# Editing a minibinder against a cyclophilin TM1367-like protein

The target is a bacterial cyclophilin TM1367-like domain-containing protein.

Target sequence: MRIKISFPGKGVMIRGALNDTRTAQKIWEALPQRTKGERWGDEFYFPLPISAEPENQKSAVEKGDIGYWIPGKALCLFFGPTPISKEGKIIPASPVNVVGRMEGDFDSLKILEDGDEVIVEKDEEN

Starting binder: DEELFLELFLEVFREHYDAAKEFFPDEDLDDEELMELPESLFKRYRWAIENFMRENAGREITDDDIKEFFERLIEELLQ

This is the structural model for those sequences.
Amino acid sequence: MRIKISFPGKGVMIRGALNDTRTAQKIWEALPQRTKGERWGDEFYFPLPISAEPENQKSAVEKGDIGYWIPGKALCLFFGPTPISKEGKIIPASPVNVVGRMEGDFDSLKILEDGDEVIVEKDEEN
Amino acid sequence: DEELFLELFLEVFREHYDAAKEFFPDEDLDDEELMELPESLFKRYRWAIENFMRENAGREITDDDIKEFFERLIEELLQ
């Protein structure tokens, strides 16, 4: 399930792929989404309200991971360390359902700021 | 509500100081001037508690309910 994530206020776009988890399927069925998000270190997160249960949860994630944060009902994009990350590990604020990966140049997301608009949609060209 | 959420979060965080010190050994969590770690966590957990409050609009949510919510998040992190 391929997706496109666009940040029109910054002129940035990145592609990704959702995995085969139930959480990922619910996210896919909820697309497209247009909202605003926030930065937390090298993480950008935004609302994506779905009903999700713990699934493929990780307390440490990798650069490029896409996670779903159940307490915040938010999709999380990890492109580097969070404020609580240590020893080369990227530590989310809570264990997250890992639902996919971003592709390409993750460093392009370091320009993102609190309040930036984000659009997530199905990438049907691929 | 933000001042109350922060107060309740800090009460719960302080109840877990020994585990937090072990999990973050380079932070001086006893120094009030260096409270950056709890404040950074509160920024994220505020997002979660605000969503919880919106989902339960019209229900009575007590201070103990809010503390239990923060405690769950803190315990999941520090495990």
């Amino acid at each position: 399930m391929r997706i496109k994530i666009s940040f029109p206020g910054k002129g940035v776009m990145i592609r990704g792929a959702l995995n085969d988890t139930r959480t990922a399927q619910k996210i896919w069925e909820a697309l497209p989404q247009r909202t605003k998000g926030e930065r937390w270190g090298d993480e950008f997160y935004f609302p994506l309200p779905i009903s999700a249960e713990p699934e493929n949860q990780k307390s440490a994630v990798e650069k490029g991971d896409i996670g779903y944060w159940i307490p915040g009902k938010a999709l999380c994009l990890f492109f580097g360390p969070t404020p609580i990350s240590k020893e080369g590990k990227i530590i989310p604020a809570s264990p997250v359902n890992v639902v996919g990966r971003m592709e390409g140049d993750f460093d392009s997301l370091k320009i993102l700021e609190d309040g930036d608009e984000v659009i997530v949609e199905k990438d049907e060209e691929n | 509500d933000e001042e109350l959420f922060l107060e309740l979060f800090l009460e719960v965080f302080r109840e877990h100081y020994d585990a937090a010190k072990e999990f973050f050994p380079d932070e001086d969590l006893d120094d009030e001037e260096l409270m950056e770690l709890p404040e950074s966590l509160f920024k994220r957990y505020r997002w979660a508690i605000e969503n919880f409050m919106r989902e339960n609009a019209g229900r009575e949510i007590t201070d103990d309910d809010i503390k239990e919510f923060f405690e769950r998040l803190i315990e999941e992190l520090l495990q």

All structures and binding outcomes here are computed, not measured.

## The binder's second helix

Trial 1 changes D to G at position 28, a loop site without lasting target contact, and N to V at position 51, which hydrogen-bonds to the backbone of target G72. The edits are predicted to make the binder bind better, and this design becomes the incumbent, the base for further edits. V51 rests against target G72 and K73, suggesting that nonpolar packing suits this spot, though G28 may contribute.

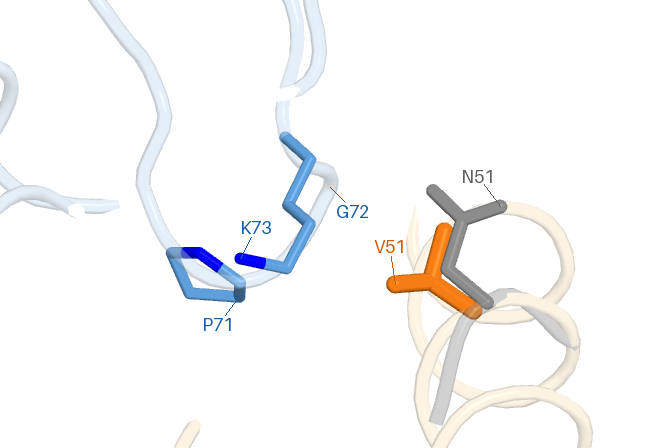
N to V at position 51 beside target G72 and K73, with the old side chain gray, the new orange and the target blue. Dashes in these pictures mark polar contacts in a single prediction; a bond that most other predictions lack is treated as absent in the text.

Trial 2 changes F to Y at position 23, R to I at 44 and A to L at 48. F23 makes a backbone hydrogen bond to target K86, R44 lies against target W40, Y45, W69 and A93 and pairs with E43, and A48 touches target W69 and P71. The combination strongly disfavors predicted binding. I44 loses the salt bridge and Y23 only grazes K86. L48 keeps its neighbors but may crowd them.

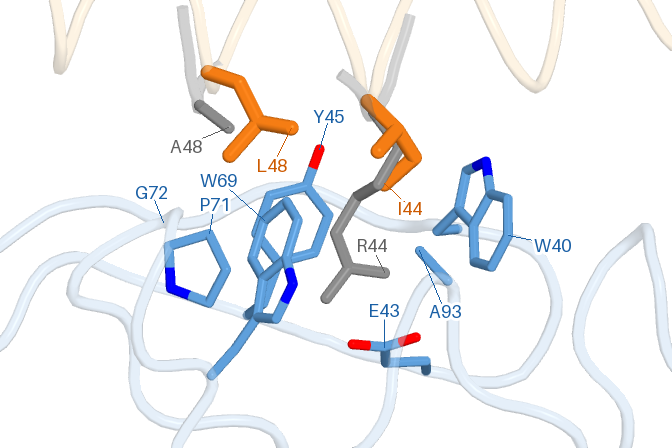
R to I at 44 and A to L at 48, near target W40, E43, W69 and P71.

Trial 3 changes L to R at position 41, which touches target W40, and L to I at 77, which touches target I84. The complex is expected to be far looser than with the incumbent. No reliable pose emerges, so a penalty for burying arginine's charge is only a guess.

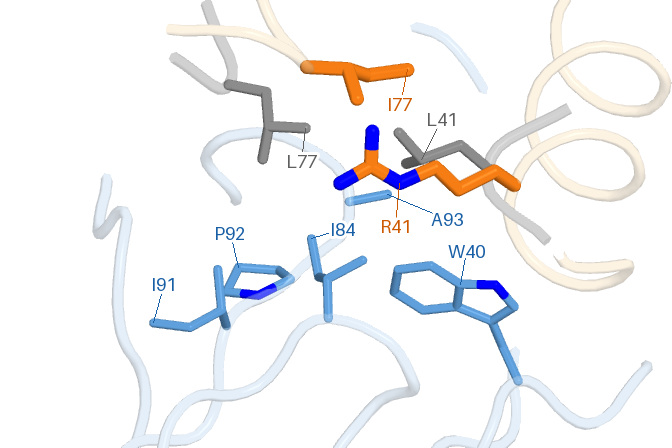
L to R at 41 and L to I at 77, near target W40 and I84.

Trial 4 changes F to Y at position 23, by target K86; S to L at 40, which hydrogen-bonds to target W40; and R to L at 44, the partner of target E43. Predicted binding is about the same, and the incumbent stays. L40 keeps the backbone bond and reaches target P83, while L44 still meets the aromatic rings. The salt bridge therefore looks dispensable.

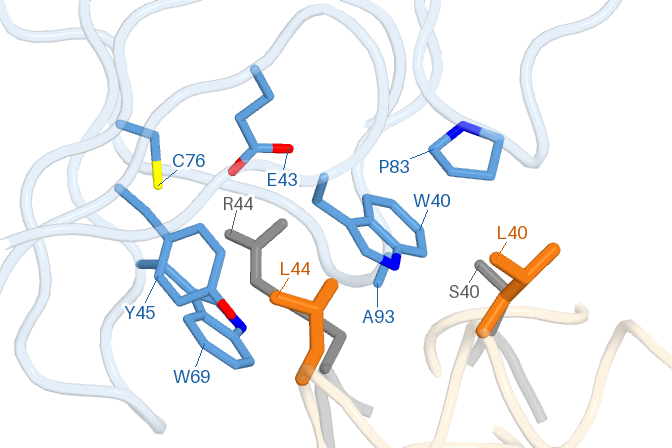
S to L at 40 and R to L at 44, near target W40, E43 and P83.

## The flanking helices

Trial 5 changes F to Y at position 23, by target K86, and E to I at 76, which rests on target P95. The pair disfavors binding in the model. I76 still touches P95, but Y23 loses the bond to K86 and binder L77 leaves target I84, perhaps weakening the hold on that loop.

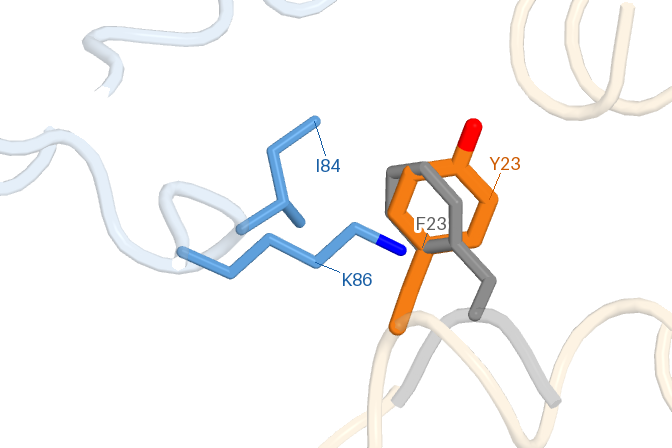
F to Y at 23 near target I84 and K86, with the old binder overlaid on the new pose.

Trial 6 changes L to M at position 73 and E to Y at 76, which touch target P71 and P95 respectively. The modelled complex is far looser. M73 adds target W69 and Y76 adds S94, yet the binder's first helix loses contacts with target I84 and K86. The new side chains may shift how the binder sits.

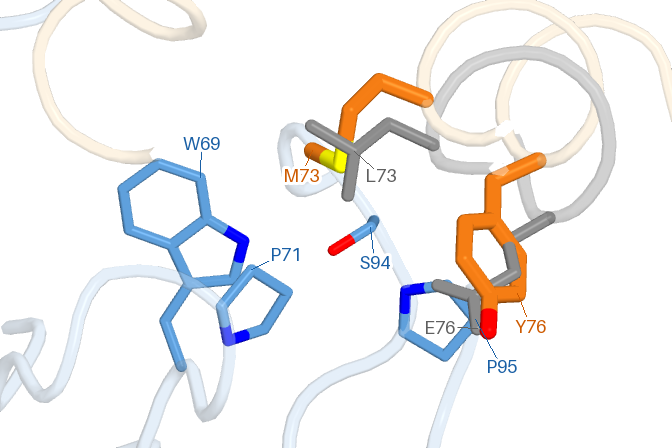
L to M at 73 and E to Y at 76, near target W69, P71, S94 and P95.

Trial 7 changes F to R at position 24, K to R at 43 and E to S at 55. F24 covers target I84, while K43 and E55 form salt bridges with target D114 and K73. The binder is predicted to bind far worse. R43 preserves its bonds, but R24 leaves the target and S55 only brushes K73, making those two edits the likelier causes.

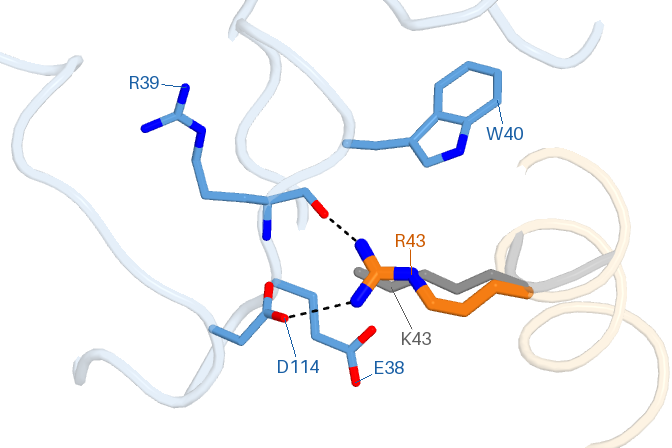
K to R at 43, near target R39 and D114.

## The target's aromatic patch and its rim

Trial 8 changes L to H at position 29, which has no stable contact; S to A at 40, bonded to target W40; and R to P at 44, paired with target E43. Together they favor predicted binding and give a new incumbent. A40 retains the backbone bond, P44 sits against target W40, W69 and A93, and binder K43 now leans on target E38 and W40. Compact side chains may let the helix settle closer, although no edit is isolated.

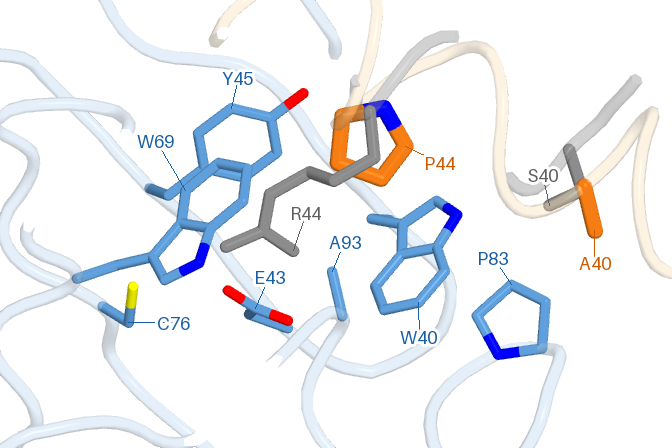
S to A at 40 and R to P at 44, near target W40, W69 and A93.

Trial 9 changes K to L at position 21, off the interface, and L to I at 73, on target P71. The computed complex is about as tight as before, so neither edit is kept. I73 still meets P71, as might be expected of a similar nonpolar side chain.

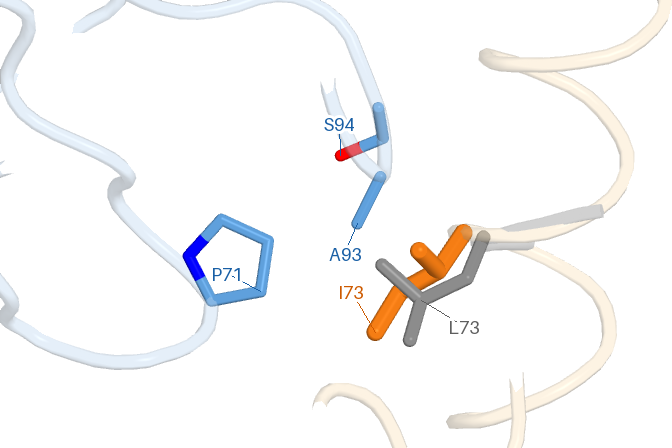
L to I at 73, near target P71.

Trial 10 changes E to D at position 39 and I to L at 74, neither in steady target contact, and E to A at 76, on target P95. These are predicted to make binding far worse. A76 merely skims the target, and binder L41 loses target W40 and I84. Altered packing within the binder could be responsible, but the contacts do not identify the edit at fault.

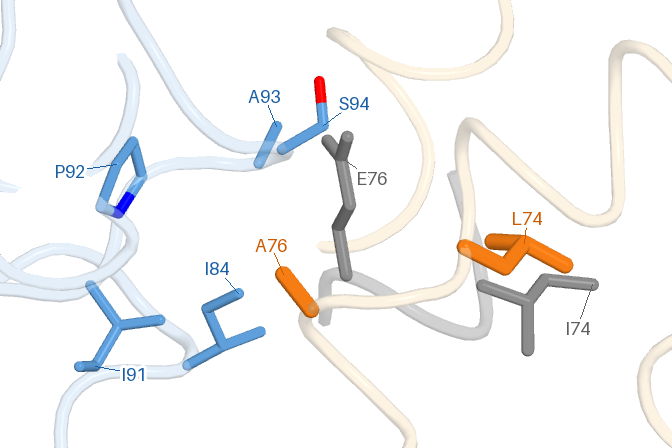
I to L at 74 and E to A at 76 near target I84 and A93, with the old binder overlaid on the new pose.

Trial 11 changes L to M at position 41, P to W at 44 and V to L at 51. The old residues touch target W40 and I84, the aromatic patch, and G72 and K73, respectively. The set strongly disfavors modelled binding. W44 reaches more target residues and L51 keeps its partners, but M41 hardly engages. Tryptophan's bulk may prop the helix away.

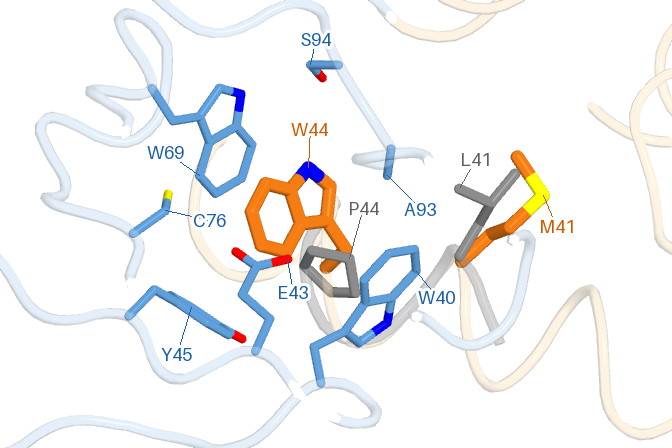
L to M at 41 and P to W at 44, near target W40, Y45 and W69.

## The edges of the interface

Trial 12 changes P to K at position 25, E to D at 55 and E to A at 76. P25 grazes target K86, E55 pairs with target K73, and E76 rests on target P95. The complex is predicted to be tighter, and this design becomes the incumbent. D55 keeps the salt bridge. K25 makes no lasting contact, but binder E27 now pairs with target K89, and binder H29 packs against target I84 and bonds to its backbone. Removing proline may let this stretch rearrange.

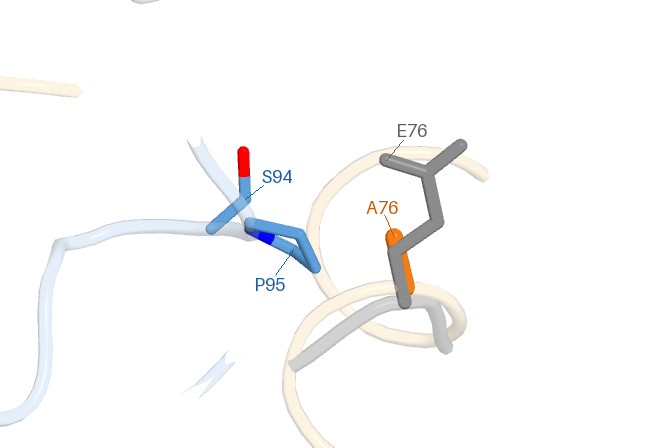
E to A at 76, near target S94 and P95.

Trial 13 changes E to V at position 2, W to K at 47 and I to L at 74. Only W47 contacts the target, spanning its E38, Y45, F46 and P47 and bonding to its G72 backbone. The binder is expected to bind far worse. Its placement is too uncertain to read contacts, though losing the broad ring is a plausible cause.

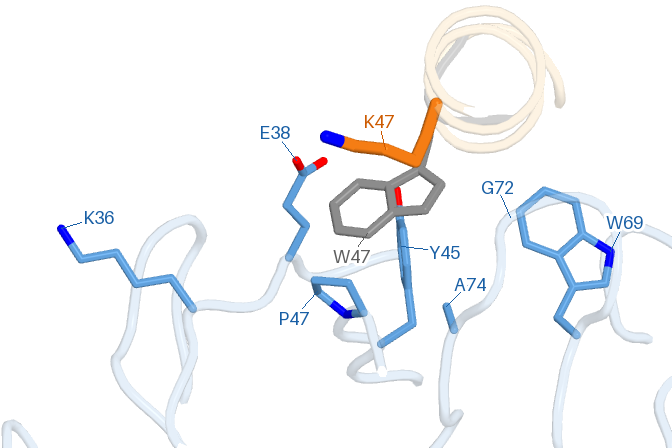
W to K at 47, near target E38, Y45, P47 and G72.

Trial 14 repeats W to K at position 47, with E to G at 32 and E to D at 39, both lacking steady target contact. This strongly disfavors computed binding. K47 only brushes target G72, suggesting that a thin, charged chain cannot replace tryptophan's flat surface.

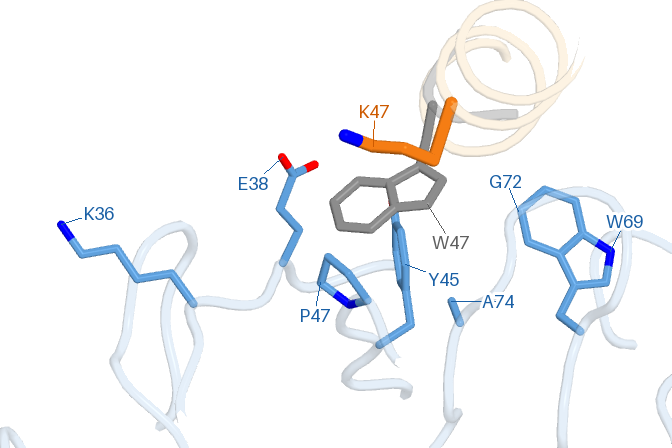
W to K at 47, near target P47, W69 and G72.

Trial 15 changes R to D at position 14, off the interface, and L to I at 73, on target P71. Predicted affinity is about level with the incumbent's, and the edits are dropped. I73 again holds P71, so either isomer seems acceptable.

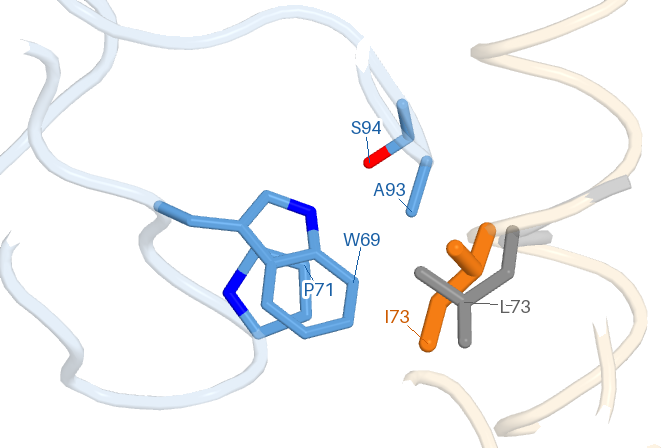
L to I at 73, near target W69 and P71.

Trial 16 changes E to L at position 27, the partner of target K89; R to I at 46, without stable contact; and V to K at 51, on target G72 and K73. The edits make predicted binding far worse. L27 trades its salt bridge for packing on target I84 and K86, K51 meets target P47 and G72, and binder L41 loses target W40 and A93. The lost charge pair and repulsion between K51 and target K73 may both matter.

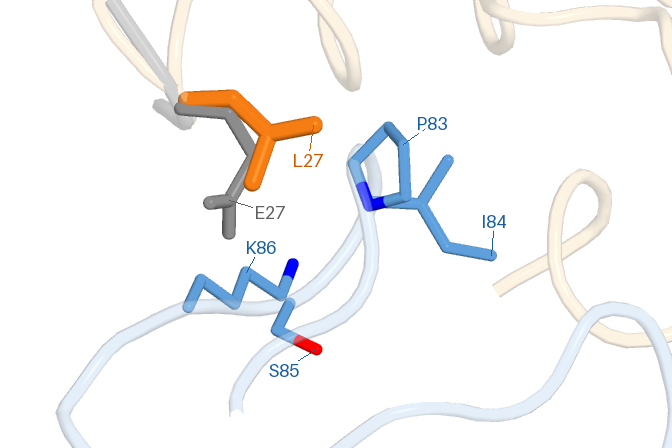
E to L at 27 near target I84 and K86, with the old binder overlaid on the new pose.

## The whole interface

The best design comes from trial 12 and also carries the edits of trials 1 and 8. It is predicted to bind far better than the starting binder.

Final binder: DEELFLELFLEVFREHYDAAKEFFKDEGHDDEELMELPEALFKPYRWAIEVFMRDNAGREITDDDIKEFFERLIEALLQ

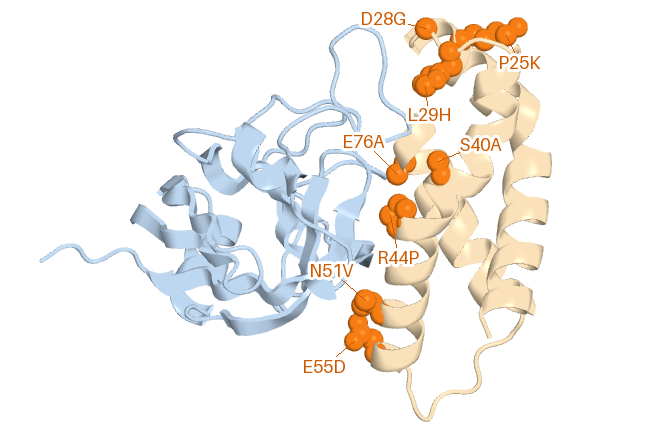
The final complex, with the target pale blue, the binder pale orange and changed side chains as orange spheres.

The predictions favor a second helix with tryptophan at 47, leucine at 41 and compact residues at 40, 44 and 48, covering the surface around target W40, Y45 and W69. They favor valine at 51, leucine or isoleucine at 73, and binder F24, H29, L37 and L77 around target I84. At the edges, binder E27, K43 and D55 complement the charges of target K89, D114 and K73.

Because edits come in groups, the cautions are inferences: avoid positive charge at 24, 41, 47 and 51, large rings at 44 and 76, and added bulk at 48.